# Mutating a minibinder against the Avibacterium terminase small subunit

Target, the terminase small subunit from Avibacterium: MPRLRSEELTPRKAAFVQKYIELGNAAEAYRATHANAANMQPHSLRARASNLINDYRVYYRIKDLIAEKRKRGEKLPHFNGRPEFNEE

Starting binder: GKNLSRREKRRVKREAKRLARRYVRRAIRRILRNPSTPDREIKRIFKRIIKRLARWVLKNGSADMAWPLIYPLIDYVEDMMEELQMYLKRLRAQ

A model of the two together, with the target as the first chain:
Amino acid sequence: MPRLRSEELTPRKAAFVQKYIELGNAAEAYRATHANAANMQPHSLRARASNLINDYRVYYRIKDLIAEKRKRGEKLPHFNGRPEFNEE
Amino acid sequence: GKNLSRREKRRVKREAKRLARRYVRRAIRRILRNPSTPDREIKRIFKRIIKRLARWVLKNGSADMAWPLIYPLIDYVEDMMEELQMYLKRLRAQ
């Protein structure tokens, strides 16, 4: 079976990254970008969102965007539960 | 629903993941044999996989484990579908 993955994020993961940078809350970003999340219990939602941030392509895209916005002096939210994203 | 031991829940979880990988691999191979398959048909095939997996988990799991197991399986199947669609777009662009 051929290797399907590239360095480009899938559309759903890219949308998650955008919402996460906007909201600073992974569970709410996951809910906003995943149709199956509509009636998900809070602990399941937090678990799914945490797992998504730990995808290395997602994680490093978030870090790069945070660093870029800080260099430009652009507004960032507080990132709940991720002190490494709140460090300058 | 069933009442399952902690060991039985781990077994159901492992089997569900194995089935998900099997169904997704078969779908990818099928579609790559006909790479002009349109996106709407690819979506239909992968939605059928999700329904099959959800039925299996609901039949073989316990009430407390069913949806916490089904949600990550849906994510996996949908992620793999999008990876396949992106791969096909790259092939068509060559």
């Amino acid at each position: 079976m051929p290797r399907l993955r590239s360095e480009e994020l899938t559309p759903r993961k890219a949308a998650f990254v955008q919402k996460y940078i906007e909201l600073g809350n992974a569970a709410e970003a996951y809910r906003a970008t995943h149709a199956n999340a509509a009636n998900m219990q809070p602990h399941s939602l937090r678990a799914r969102a945490s797992n998504l941030i730990n995808d290395y392509r997602v994680y490093y895209r978030i870090k790069d965007l945070i660093a870029e916005k800080r260099k430009r002096g652009e507004k960032l939210p507080h990132f709940n539960g991720r002190p490494e994203f709140n460090e300058e | 629903g069933k009442n399952l031991s902690r060991r039985e829940k781990r077994r159901v979880k492992r089997e569900a993941k194995r089935l998900a990988r099997r169904y997704v691999r078969r779908a990818i191979r099928r579609i790559l044999r006909n790479p002009s398959t349109p996106d709407r048909e690819i979506k239909r095939i992968f939605k059928r996989i999700i329904k099959r997996l959800a039925r299996w988990v609901l039949k073989n799991g316990s009430a407390d484990m069913a949806w916490p197991l089904i949600y990550p399986l849906i994510d996996y199947v949908e992620d793999m579908m999008e990876e396949l669609q992106m791969y096909l777009k790259r092939l068509r662009a060559q």

All structures and effects on binding described here come from computational prediction, not laboratory measurement.

## Trial 1: Asp75Glu + Glu78Tyr

Should Asp75Glu + Glu78Tyr be adopted, the target is predicted to be held far more weakly than by the starting design, our first reference. On binder helix 3, position 75 loses its salt bridge to target Arg12 and hydrogen bonds to target Tyr30 and Asn36. Position 78 still touches Arg12 but no longer pairs with its charge. Glutamate may be too long for the network at 75, although this trial cannot separate the mutations.

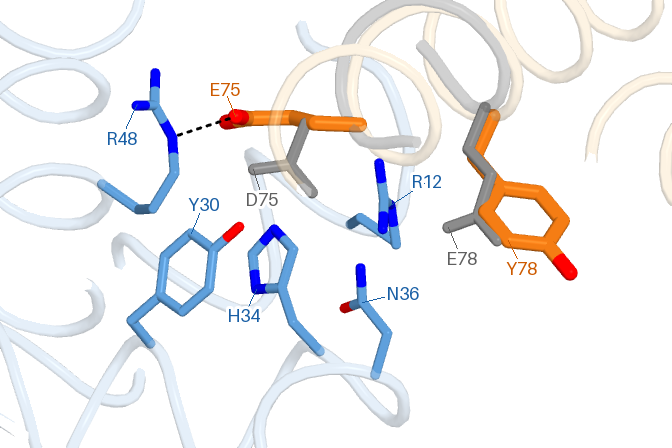
Asp75Glu + Glu78Tyr near target Arg12, Tyr30, Asn36 and Arg48, with old side chains gray, new ones orange and target residues blue. Only one of the repeated predictions is pictured each time, with dashes for its possible hydrogen bonds; only those that persist from model to model count as bonds in the text.

## Trial 2: Glu78Arg + Tyr87Phe

The binder bearing Glu78Arg + Tyr87Phe greatly underperforms the reference in the prediction. Binder Arg78 puts a positive charge beside target Arg12, probably repelling it. Farther along helix 3, Phe87 keeps target Leu4 but loses Pro2, which may also contribute.

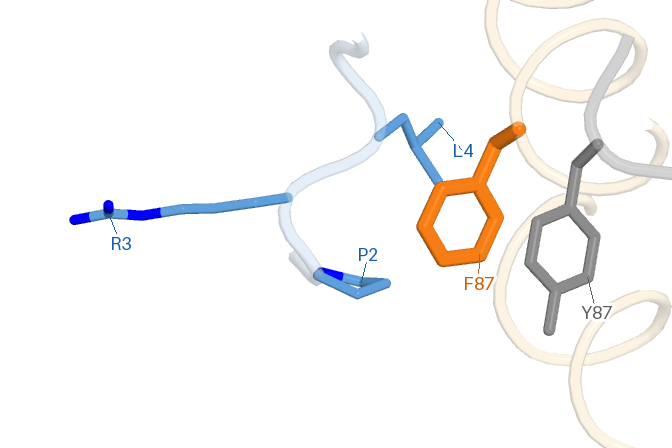
Tyr87Phe beside target Pro2, Arg3 and Leu4.

## Trial 3: Pro68Asp

For the Pro68Asp variant, predicted binding improves. The helix 3 proline has no stable target partner, whereas aspartate hydrogen-bonds to target His43 and Ser44. Its carboxylate offers acceptors that proline's ring lacks, plausibly explaining the gain. This variant becomes the reference.

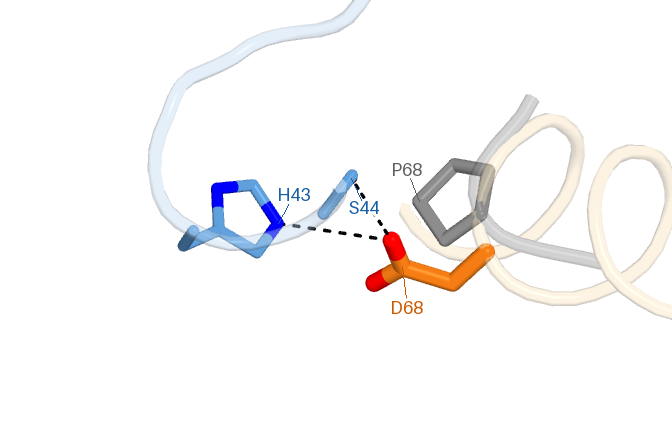
Pro68Asp with target His43 and Ser44.

## Trial 4: Ile74Val + Glu78Asp

The Ile74Val + Glu78Asp variant is expected to bind far less avidly than the reference. Both helix 3 side chains shorten, leaving Val74 almost out of reach of target Asn36 and Asp78 only grazing target Arg12. Binder Asp68 also loses its hydrogen bonds. Reach seems to matter even when chemistry is conserved.

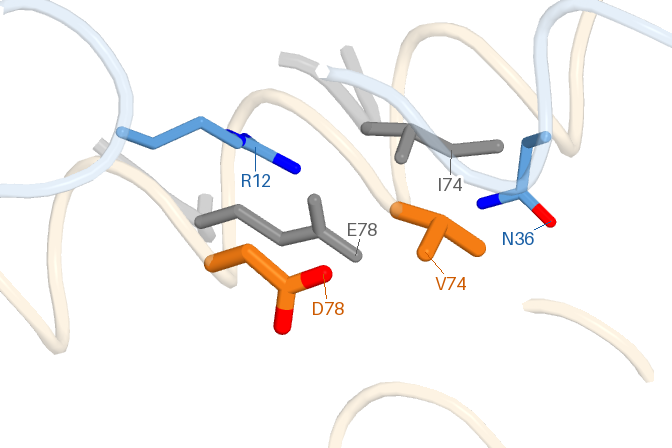
Ile74Val + Glu78Asp near target Asn36 and Arg12.

## Trial 5: Met86Arg + Tyr87Val

Met86Arg + Tyr87Val is strongly unfavorable for modelled binding. In the reference, binder Met86 lies along target Glu8 through Pro11, and Tyr87 covers target Pro2 and Leu4. Adding charge and removing bulk could spoil this packing, but the variant cannot be placed reliably, so its contacts are unknown.

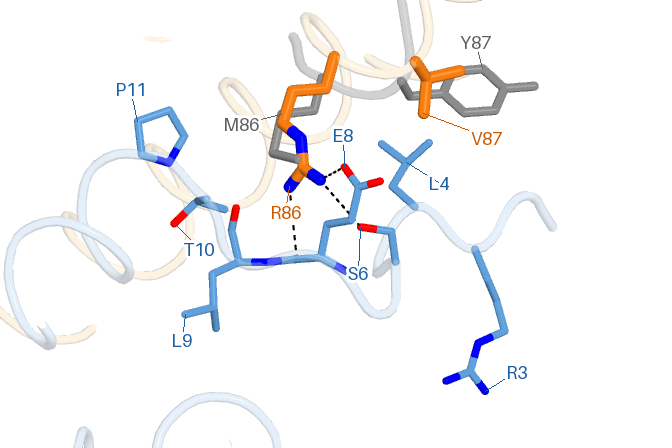
Met86Arg + Tyr87Val by target Leu4 and Glu8 through Pro11.

## Trial 6: Glu83Trp

Should Glu83Trp be adopted, the computed hold on the target weakens sharply. Glu83, on binder helix 3, rests against target Arg5 and Thr10 and forms a salt bridge with Arg57. A bulky, neutral ring may suit these basic surroundings poorly, though no trustworthy arrangement emerges to confirm this.

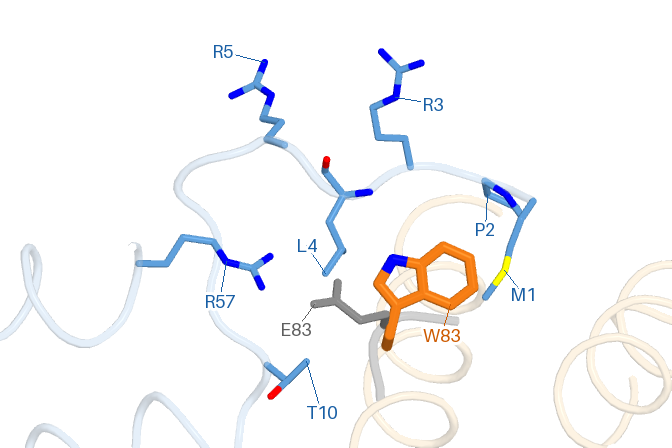
Glu83Trp among target Leu4, Arg5, Thr10 and Arg57.

## Trial 7: Tyr71Leu

The binder bearing Tyr71Leu is predicted to underperform the reference. On helix 3, tyrosine touches target Met40 and Ser44; leucine keeps Met40 but trades Ser44 for Asn36 and Asn39. Binder Asp75 also loses its salt bridge to target Arg48, suggesting that tyrosine helps seat its neighbors.

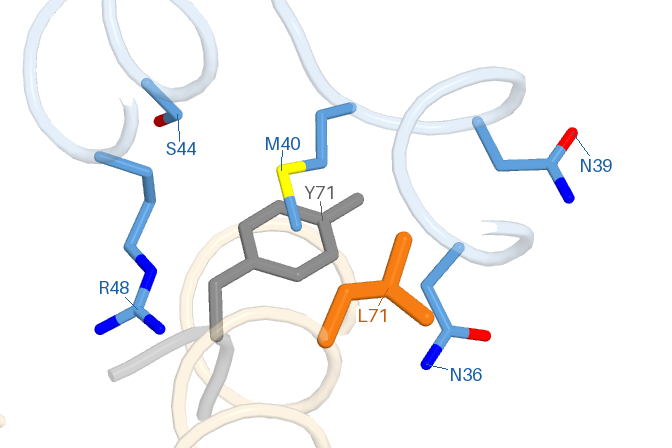
Tyr71Leu near target Asn36, Asn39, Met40 and Ser44.

## Trial 8: Glu78Tyr

For the Glu78Tyr variant, binding is expected to improve. Tyrosine gives up the salt bridge to target Arg12 but still lies against that residue, and binder Glu82 now presses on it too. Aromatic rings pair well with arginine, which may outweigh the lost charge. This result implicates Asp75Glu in the first trial's loss. Tyr78 joins Asp68 in the reference.

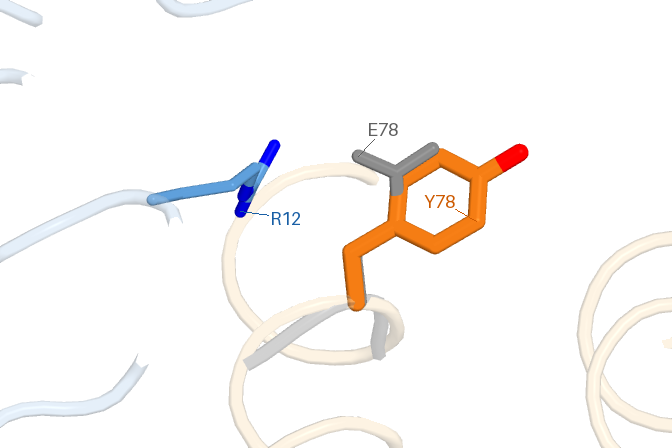
Glu78Tyr beside target Arg12.

## Trial 9: Asp68Pro + Tyr71Gly

The Asp68Pro + Tyr71Gly variant is predicted to bind much less avidly than the reference. Proline touches target Gln41 but forfeits the hydrogen bonds to His43 and Ser44. Glycine, having no side chain, cannot replace tyrosine's packing against target Met40, Ser44 and Arg48. Both losses probably count.

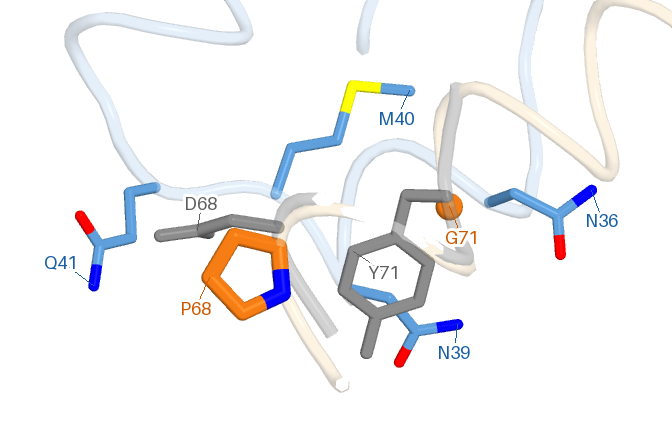
Asp68Pro + Tyr71Gly near target Met40 and Gln41, with the old binder superimposed on the new pose.

## Trial 10: Arg25Asp + Pro72Glu

Arg25Asp + Pro72Glu is favorable for predicted binding. Position 25, on binder helix 1, still touches target Met1, and position 72, on helix 3, still touches target Arg48. Binder Glu82 gains a salt bridge to target Arg12, while hydrogen bonds to target His43 and Asn36 disappear. The contacts give no clear explanation, although extra negative charge may suit this arginine-rich surface. Both mutations enter the reference.

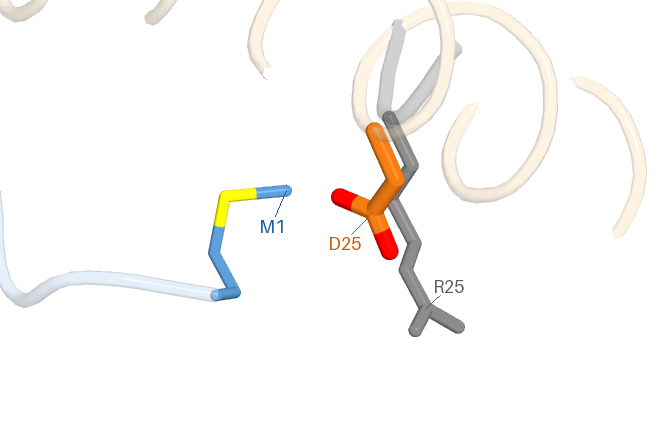
Arg25Asp next to target Met1.

## Trial 11: Glu72Tyr + Asp79Phe

Should Glu72Tyr + Asp79Phe be adopted, a far weaker grip is expected. Aromatic rings replace two helix 3 acids: Glu72, beside target Arg48, and Asp79, which bridges to target Arg12 and Lys13. Lost charge pairing is a plausible cause, but the new complex is too uncertain to interpret.

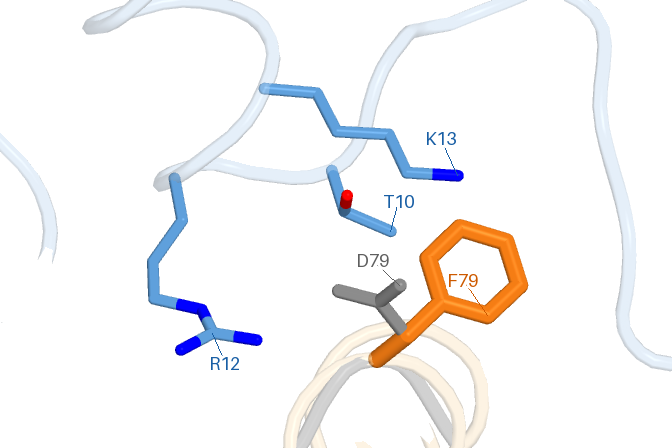
Asp79Phe near target Thr10, Arg12 and Lys13, with the variant superimposed on the earlier design's pose.

## Trial 12: Asp25Val + Glu82Ile

The binder bearing Asp25Val + Glu82Ile falls far below the reference in modelled binding. Binder Asp25 touches target Met1, while Glu82, on helix 3, lies along target Thr10 and Pro11 and holds both backbone and side chain of Arg12. Isoleucine cannot make those polar bonds, though the variant's placement is unreliable and neither mutation is isolated.

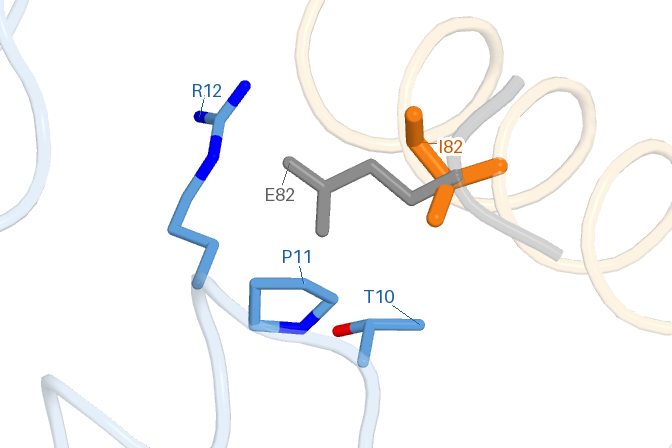
Glu82Ile with target Thr10, Pro11 and Arg12.

## Trial 13: Glu82Leu

For the Glu82Leu variant, computed binding deteriorates severely. Leucine retains only target Thr10, losing Pro11 along with the hydrogen bond and salt bridge to Arg12. This single mutation suggests that binder position 82 needs its carboxylate, consistent with the preceding trial.

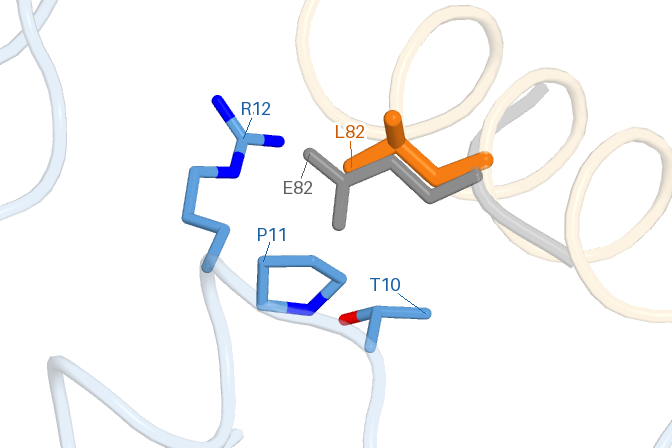
Glu82Leu with target Thr10, Pro11 and Arg12.

## Trial 14: Ile74Tyr

The Ile74Tyr variant is predicted to bind about as well as the reference. Either side chain rests on target Asn36. Binder Asp75 regains its hydrogen bond there, but some polar contacts with target Arg12 vanish, perhaps cancelling the benefit. The reference keeps Ile74.

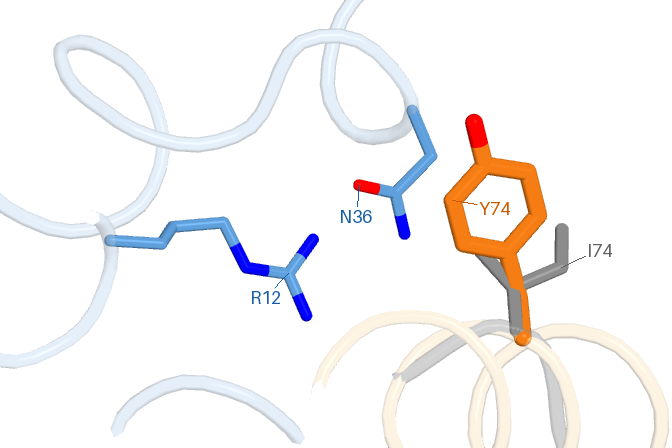
Ile74Tyr near target Arg12 and Asn36.

## Trial 15: Ala66Leu + Tyr71Phe

Ala66Leu + Tyr71Phe is unfavorable for computed binding. Position 66, on binder helix 3, makes no lasting target contact in either form. Phe71 keeps target Met40 but loses Ser44 and Arg48. The missing hydroxyl is the likelier cause, although an indirect effect of Leu66 remains possible.

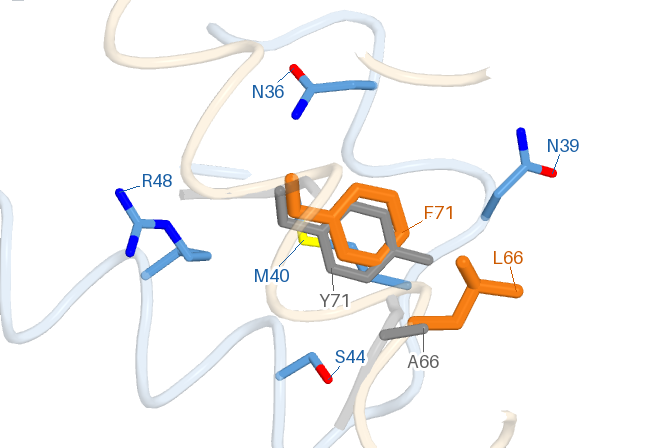
Ala66Leu + Tyr71Phe with target Met40, Ser44 and Arg48.

## Trial 16: Tyr71Arg

Should Tyr71Arg be adopted, the target is expected to be held much more loosely. The ring that meets target Met40, Ser44 and Arg48 gives way to a flexible, positive side chain. Repulsion from Arg48 is conceivable, but the prediction settles on no dependable complex.

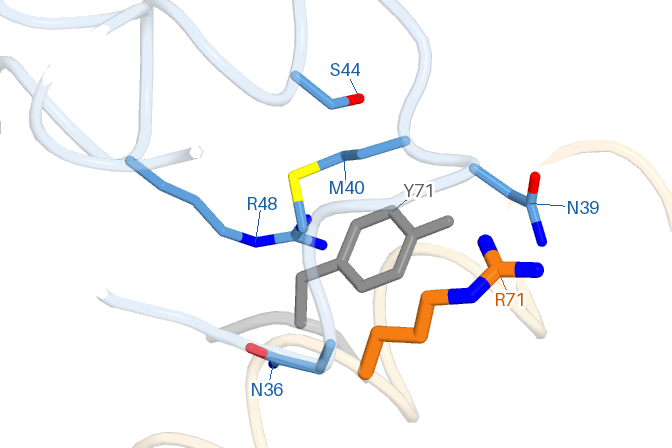
Tyr71Arg near target Met40, Ser44 and Arg48.

## Trial 17: Glu72Gln

The binder bearing Glu72Gln performs like the reference in the prediction. Glutamine, similar in shape but neutral, lies against target Arg48 as glutamate does, so charge at binder position 72 appears dispensable. The reference retains Glu72.

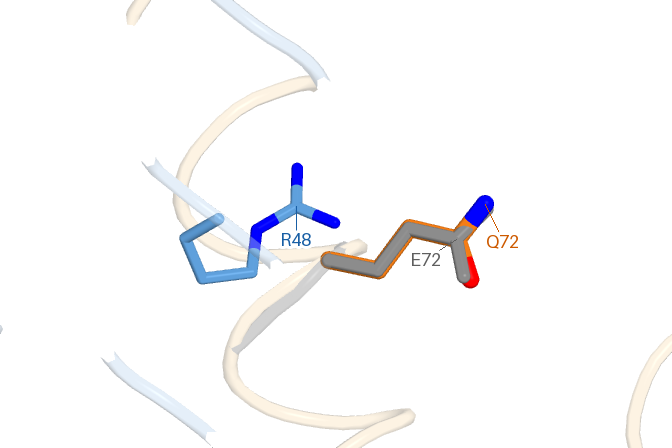
Glu72Gln beside target Arg48.

## Trial 18: Leu32Asp + Tyr71Phe

The Leu32Asp + Tyr71Phe variant is expected to bind less avidly than the reference. On binder helix 1, Asp32 still touches target Pro2, but sets a charge against a nonpolar ring. Phe71 again loses target Ser44 and Arg48, this time gaining Asn36 and Asn39. Binder Asp79 and Glu82 also lose salt bridges to target Lys13 and Arg12, respectively. Either mutation could be responsible.

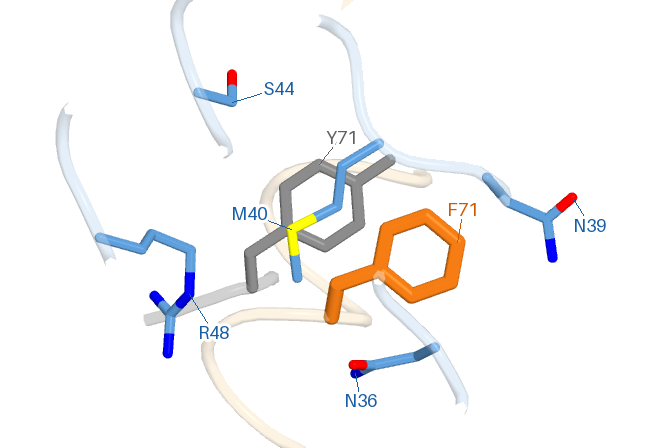
Tyr71Phe among target Asn36, Asn39, Met40, Ser44 and Arg48.

## The final design: Arg25Asp + Pro68Asp + Pro72Glu + Glu78Tyr

The best design is the reference established in trial 10, predicted to bind far better than the starting binder.

Final binder: GKNLSRREKRRVKREAKRLARRYVDRAIRRILRNPSTPDREIKRIFKRIIKRLARWVLKNGSADMAWDLIYELIDYVYDMMEELQMYLKRLRAQ

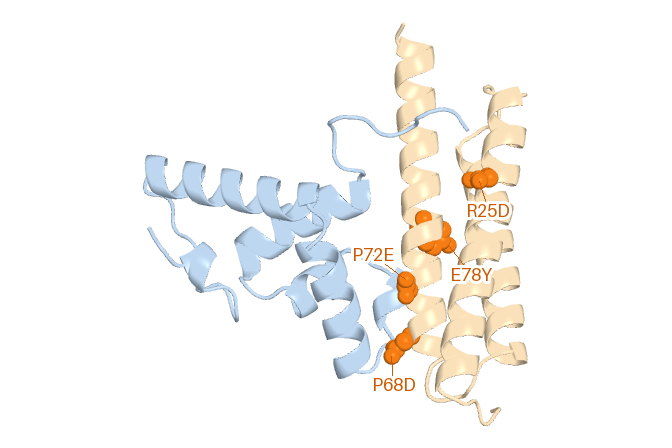
The final complex, with the target pale blue, the binder pale orange and side chains that differ from the start as orange spheres.

## What this target wants from a binder

The predictions favor a helix that surrounds target Arg12 with well-placed acids. Binder Asp75 also reaches target Tyr30 and Arg48, Asp79 pairs with target Lys13, and Glu82 holds the backbone of Arg12. Geometry appears to matter alongside charge: position 75 prefers aspartate to glutamate, and position 78 does better with tyrosine packing than with another salt bridge.

At one end of this cluster, the models favor binder Asp68 for hydrogen bonding to target Ser44, and Tyr71 against target Met40, Ser44 and Arg48. Every variant replacing that tyrosine fares worse. At the other end, they favor keeping Glu83 and, less certainly, the packing residues Leu32, Met86 and Tyr87, which change only in paired mutations. Binder position 72 tolerates glutamine and 74 tolerates tyrosine, while Asp25 is supported only in combination with Glu72.

The predictions argue against hydrophobic replacements for the binder's acids at 82, 83 and probably 79. They also caution against shortening 74 and 78 together, and against placing positive side chains beside target Arg12 or Arg48.